# A minibinder against flagellar protein FlgN

The starting design was a 79-residue minibinder modelled against FlgN from a Clostridiales bacterium, with its third helix lying along the target's helices.

Target sequence: MEPREASIELLNNLERARDIVIKLTDVAFQKEKILKKDDITALNDLVQNEEEIIAELRVNEEARKQIVASLMSDTGAKTDDVKLSDIIECVKSPDIKARLSDISSKLNEETEKLMSQNEINRALINSKIEYTNFMINLMYMAGKEEGFNSYDPQGNKQGENESTSLLDYKV

Starting design: MSKKKRIKKRVKELVEEALEIADDEGLEEAAEKFFKFLEKHDDDDDDDDDDDDEFDFGMLFGYALMIFLQDKLLASLMS

Modelled complex:
Amino acid sequence: MEPREASIELLNNLERARDIVIKLTDVAFQKEKILKKDDITALNDLVQNEEEIIAELRVNEEARKQIVASLMSDTGAKTDDVKLSDIIECVKSPDIKARLSDISSKLNEETEKLMSQNEINRALINSKIEYTNFMINLMYMAGKEEGFNSYDPQGNKQGENESTSLLDYKV
Amino acid sequence: MSKKKRIKKRVKELVEEALEIADDEGLEEAAEKFFKFLEKHDDDDDDDDDDDDEFDFGMLFGYALMIFLQDKLLASLMS
Repeated sequence: MEPREASIELLNNLERARDIVIKLTDVAFQKEKILKKDDITALNDLVQNEEEIIAELRVNEEARKQIVASLMSDTGAKTDDVKLSDIIECVKSPDIKARLSDISSKLNEETEKLMSQNEINRALINSKIEYTNFMINLMYMAGKEEGFNSYDPQGNKQGENESTSLLDYKV
Repeated sequence: MSKKKRIKKRVKELVEEALEIADDEGLEEAAEKFFKFLEKHDDDDDDDDDDDDEFDFGMLFGYALMIFLQDKLLASLMS
């Protein structure tokens, strides 16, 4: 592939990536609202749609890896740790270089926006997990009354055991 | 496939993918406990009314894993 053609393909790939991240951002904002309403059916439907969009992003990322490999084959074997900024620096056309820098900046902006919203959504989900785990533990303790009730006299000091609950792990 | 069984399968796939990306002992322990939790409930009827509470637990864990995996993919975009 000629270097100029590969540079144009990279530009198109980054524009597609930004469009996909915009879709994911819209989903992430909807997810926050749905999580606050406790609408589990709507959440499941939204997540199924989100998985399709993530699949688009994975395909686009694989395509970007191939374009980058093509660009770097002409400049030597620096394909392992190549950053996008290094690739843009190697582009000779000032016009294409400027466009690549612009779309890279816009993609970073949208990606940061999405990751910030994902952090909010993760906190909401983890809060619900913690509540659910607390309720499940209460039901489990009540159900064990038939066989043996061996609550620690100190209460639930066992709660600090790193292995007491799956829900203690926050992703 | 039942709704509960489909969710269990999907969560297992997400855990396996997350462990491939992150060598995290906390994630590995959480995944082990989650699968032990699933094994205890395989002997129960899937149509039991009590499933609503356990259903929320499994779904919420899966959704948290999906955000984790998405953020790893997004971070790789910026590098």

Helix 3 supplied mostly hydrophobic contacts, helix 1 formed salt bridges to target E51 and R58, and helix 2 met the target's C-terminal tail. All structures and binding effects came from computer-modelled interfaces and were not measured. Each candidate carried mutations in the binder and was compared with the parent sequence, the best design up to that point.

## 1. L65F

L65, in helix 3, rested against V171 at the end of the target's tail. Per the model, L65F probably lowered affinity. The variant had no reliable pose, so the contacts offered no explanation.

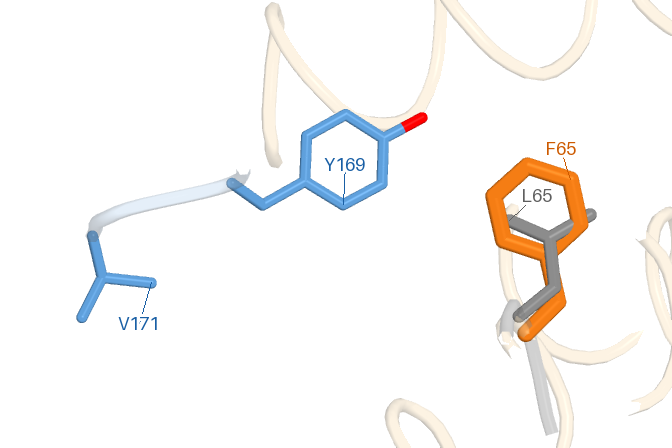
L65F with target Y169 and V171; close-ups show the old side chain in gray, the new one in orange and target residues in blue. Each close-up shows one of several predicted models, with close polar atoms joined by dashes; only those that persist from model to model count as bonds in the text.

## 2. M59I

M59, in helix 3, lay against target I40 and N44. The M59I variant was predicted to bind less tightly than the parent sequence. Isoleucine kept I40 but lost N44, suggesting that a shorter, branched side chain could not match methionine's reach.

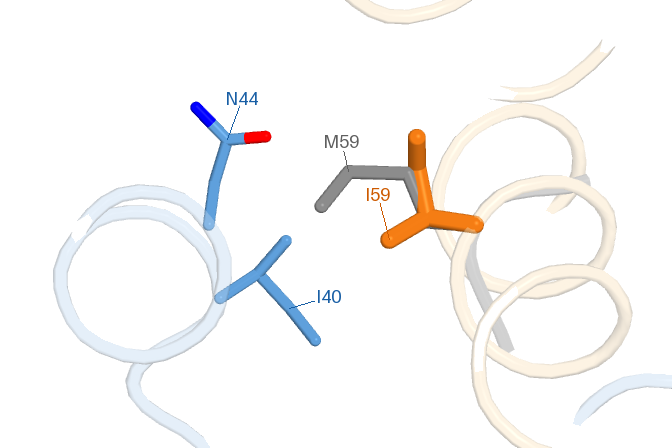
M59I with target I40 and N44.

## 3. L27M+Q70H+L73D

L27, in helix 2, touched target Y169. In helix 3, Q70 hydrogen-bonded to target E50 and N118 and met I54, while L73 sat on target L57. The predicted outcome was a large loss of affinity. No dependable pose emerged. Placing a charge against L57 may have been costly, but no mutation was tested alone.

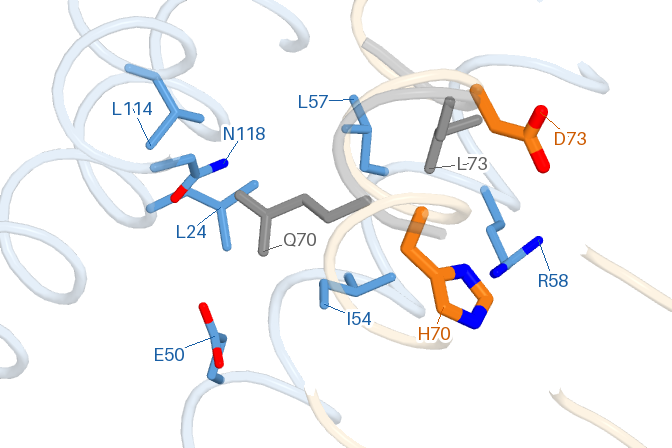
Q70H and L73D, laid onto the parent's pose, with target E50, I54, L57 and N118.

## 4. D53E+D56K+G62A

In helix 3, D53 grazed target T132, D56 grazed target I40, and G62 had no consistent partner. Together the mutations were a probable improvement in predicted binding, and this candidate became the parent sequence.

E53 reached target M139, and binder D71 gained contact with target M115. K56 still only brushed I40, and A62 made no lasting contact. Glutamate's extra length, a less acidic surface or alanine's preference for helices could each have helped.

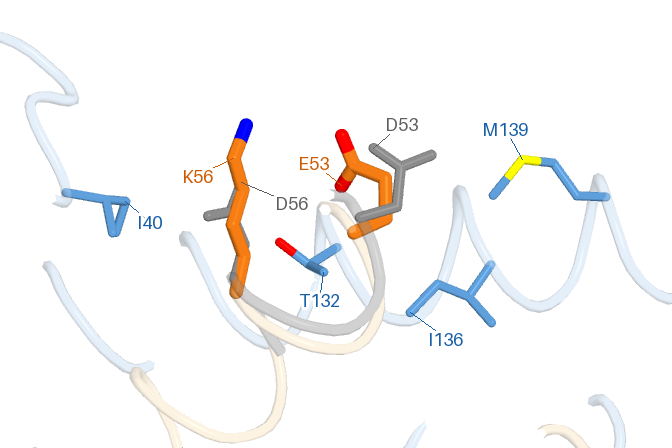
D53E and D56K with target I40, T132, I136 and M139.

## 5. L60Q+L73W+S79D

L60, in helix 3, nestled against target I125, K128 and I129. L73 touched target L57, and the terminal S79 skimmed target K83 and L84. The prediction called for sharply reduced binding.

Q60 hydrogen-bonded to target T132 but left I125, W73 moved from L57 to target R58, and D79 remained peripheral. Binder Q70 and D71 also lost contact with target I54 and M115, respectively. Disturbed hydrophobic packing was a plausible cause, though the blame could not be divided.

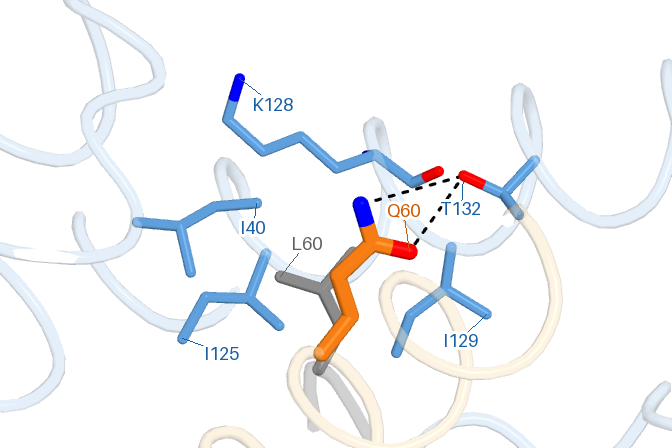
L60Q with target I125, K128, I129 and T132.

## 6. E54D+Y63V+A64F

In helix 3, E54 brushed target I136, Y63 lay on target L43 and V47 with a hydrogen bond to N44, and A64 touched target V171. Per the model, the combination probably left affinity unchanged.

V63 met target K31, L43 and I125, F64 also reached I125, and D54 stayed marginal. Binder R10 picked up a hydrogen bond to N44, while several contacts with the target's tail disappeared. Gains and losses may have cancelled.

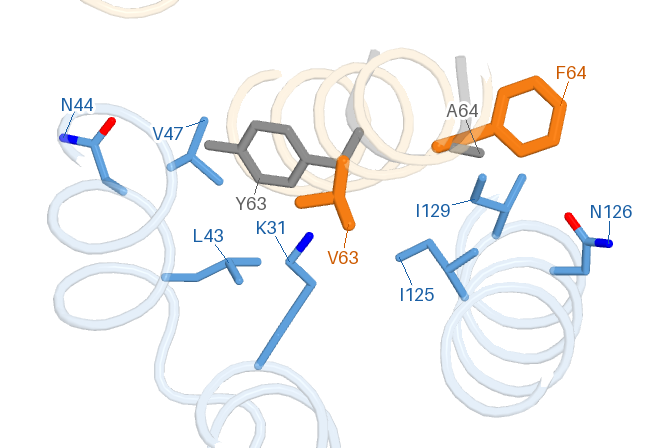
Y63V and A64F with target K31, L43, N44, V47 and I125.

## 7. Y63F

This mutation removed only the hydroxyl from Y63, the neighbour of target L43, V47 and N44. The resulting complex was predicted to be weaker than the parent's.

F63 touched target K31, L43, L46, V47 and I125 but made no hydrogen bond to N44, and binder L60 lost I125. The missing bond may have mattered. Valine also lacked it in candidate 6, although there the accompanying mutations could have compensated.

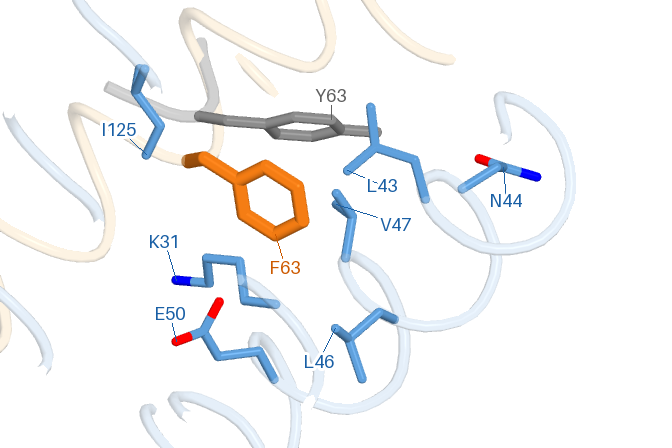
Y63F with target K31, L43, N44, L46, V47 and I125.

## 8. F57Y

F57, in helix 3, covered target I129, T132, N133, I136 and L166. The predicted outcome for F57Y was no real change in affinity. Tyrosine kept I129 and I136, let go of the others and met target L167. Holding the isoleucines may have been enough.

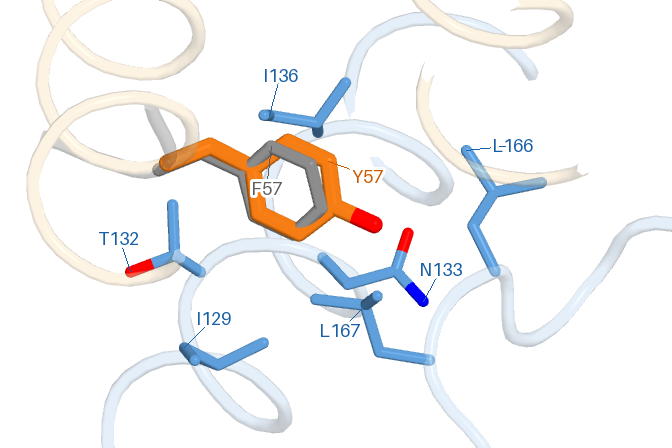
F57Y with target I129, T132, N133, I136, L166 and L167.

## 9. E53D+Y63E+S76N

In helix 3, E53 touched target M139, Y63 contacted target L43, V47 and N44, and S76 had no regular partner. In the model, this set probably impaired binding.

D53 only grazed M139, and N76 skimmed target E61 and R64. E63 formed a salt bridge with target K31 but sat near the like-charged target E50. That repulsion, a carboxylate among hydrophobic residues or the shorter reach at 53 might have been responsible.

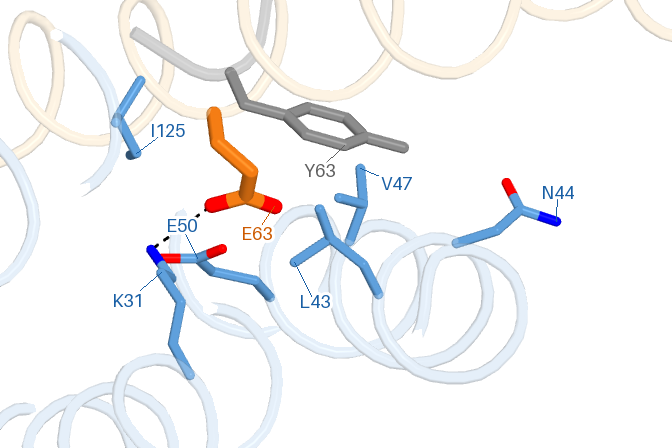
Y63E with target K31, L43, N44, V47 and E50.

## 10. E17D+F57L+L77E

E17, in helix 1, formed a salt bridge with target R58. F57 covered the target patch around I129 and I136, and L77, late in helix 3, touched target L57 and E61. The predicted call was that binding stayed about the same.

D17 lost its bridge, while L57 of the binder retained both isoleucines, as tyrosine had. E77 gave up target L57 and bridged to target R64, a gain perhaps offset by the nearby negative charge of E61.

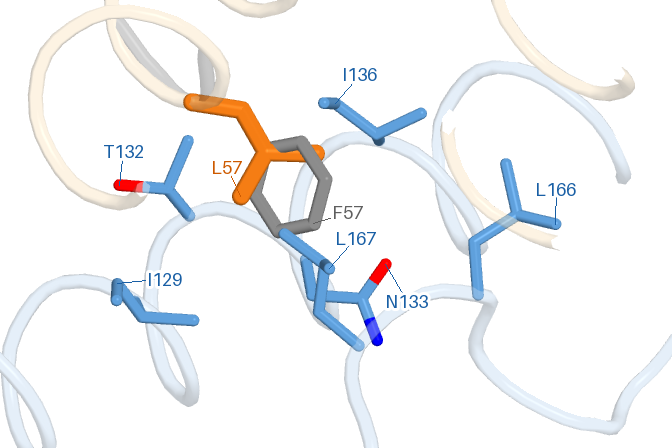
F57L with target I129, T132, I136 and L167.

## 11. L60K+Y63V+Q70L

L60 lay on target I125, K128 and I129, Y63 contacted target L43, V47 and N44, and Q70 bonded to target E50 and N118 beside I54. Per the model, the mutations probably did not alter affinity.

The pose shifted. K60 formed a salt bridge with target D38 and touched I40 and K128, V63 met target L43 and I125, and L70 kept only I54. The new bridge may have balanced lost hydrogen bonds, but the movement obscured individual effects.

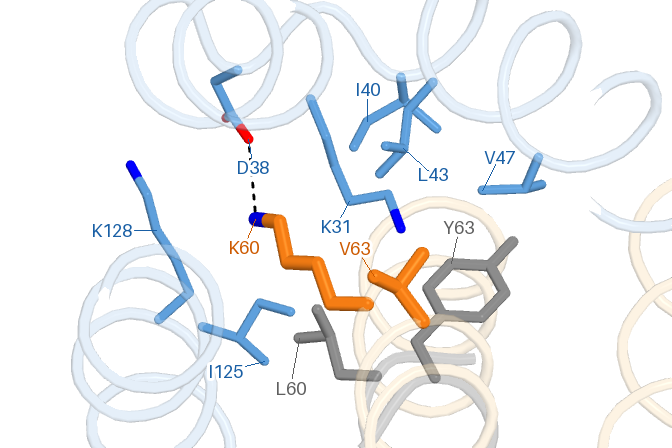
L60K and Y63V with target D38, I40, L43, I125 and K128.

## 12. D71N

D71, in helix 3, touched target M115, hydrogen-bonded to N118 and formed a salt bridge with R122. The D71N variant was expected to bind about as tightly as the parent sequence. Asparagine kept M115 and N118 and exchanged the bridge for a hydrogen bond to target E119, suggesting that the charge was dispensable.

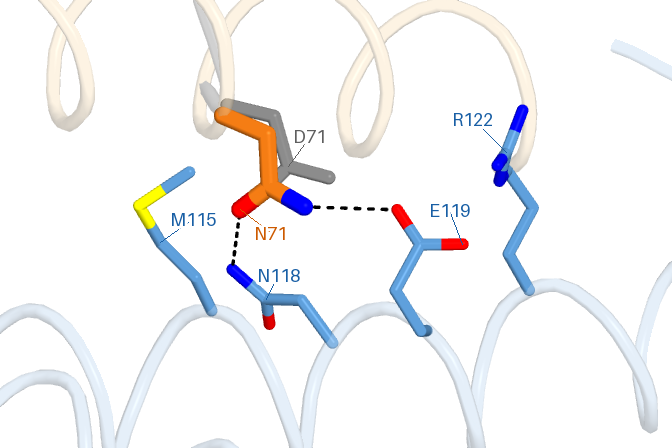
D71N with target M115, N118, E119 and R122.

## 13. L65H

L65 still rested against target V171. The predicted outcome for L65H was a gain of affinity, and it became the parent sequence.

Histidine itself had no persistent target contact, but the pose moved. Binder K3 formed a salt bridge with target D45, binder I7 met target N44, and binder K33 went from the tail to target I136. The bridge from binder E17 to target R58 was lost. The benefit seemed indirect, and the contacts did not explain why histidine helped where phenylalanine had hurt.

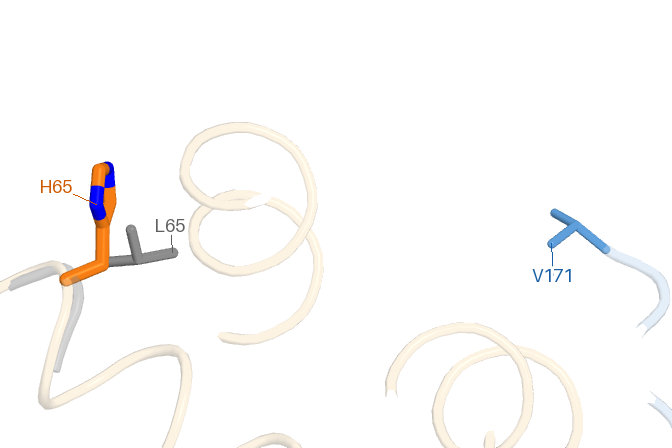
L65H with target V171.

## 14. K33Q

K33, in helix 2, now lay against target I136 and hydrogen-bonded to N137. In the model, K33Q was a probable and severe impairment. Glutamine held neither partner, the pose shifted, and binder E53 lost target T132. Lysine's long chain and charged tip may have anchored this edge of the interface.

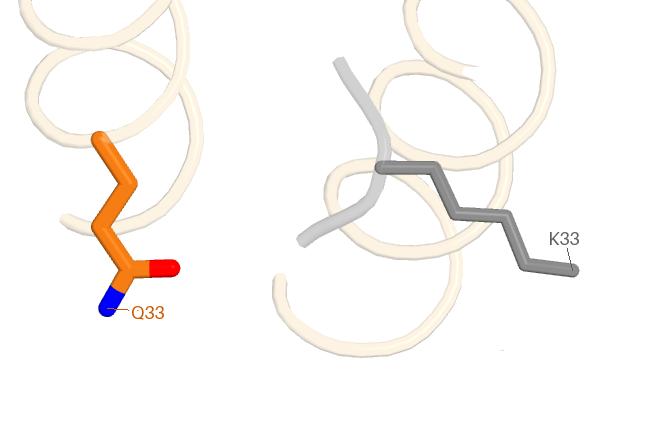
K33Q, with the parent binder laid onto the new pose and no target residue close enough to draw.

## 15. I7T

I7, in helix 1, sat against target N44 and Q48. The prediction for I7T was greatly reduced binding. Threonine made no stable contact and the pose changed, parting binder K33 from target I136 and binder E53 from target M139. The smaller, polar side chain probably could not support helix 1 against the target.

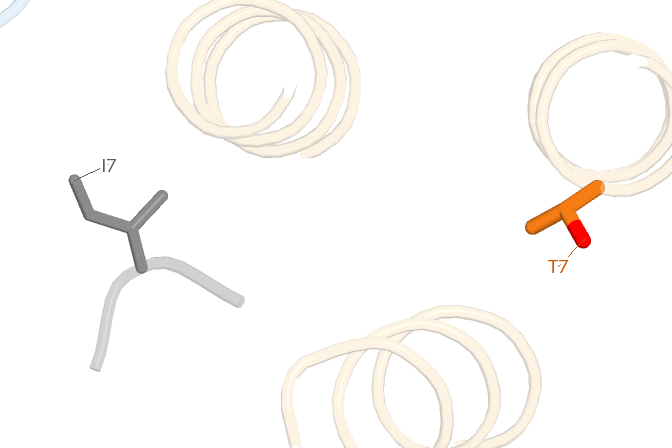
I7T, with the parent binder laid onto the new pose and no target residue close enough to draw.

## The final design and what FlgN wants

The best design was candidate 13, carrying D53E+D56K+G62A+L65H. It was predicted to bind far better than the starting design, with a confidently modelled interface.

Final sequence: MSKKKRIKKRVKELVEEALEIADDEGLEEAAEKFFKFLEKHDDDDDDDDDDDEEFKFGMLFAYAHMIFLQDKLLASLMS

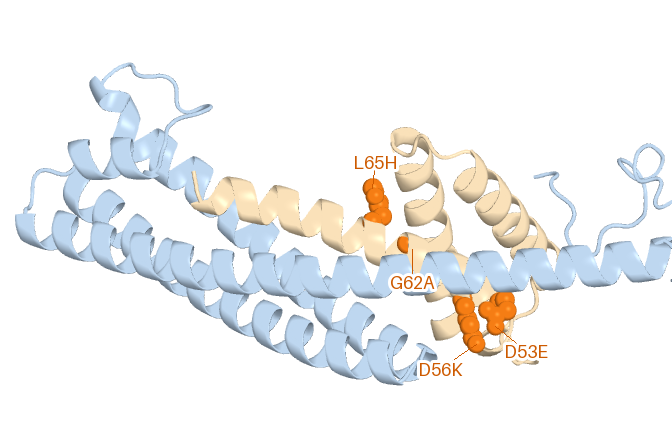
The final complex, with the target pale blue, the binder pale orange and side chains that differ from the start as orange spheres.

The predictions favored a largely hydrophobic face on binder helix 3, with methionine at 59 against target I40 and N44, and tyrosine at 63 against target L43, V47 and N44. Position 57 tolerated tyrosine or, alongside other mutations, leucine on target I129 and I136. Binder M66, I67, L74 and M78 extended this face but were never varied. Binder Q70 and D71 hydrogen-bonded to target N118, and asparagine served equally well at 71.

Outside that face, the model favored isoleucine at binder position 7, lysine at 33 and histidine at 65. Glutamate at 53, reaching target M139, was supported only in combination. The final pose did not rely on the target's tail.

The predictions argued against I7T, K33Q, M59I, Y63F and L65F individually. Less certainly, they disfavored an acid at 63 and replacing the leucine at 73, which covered target L57. A new salt bridge or wider packing did not by itself signal better predicted binding.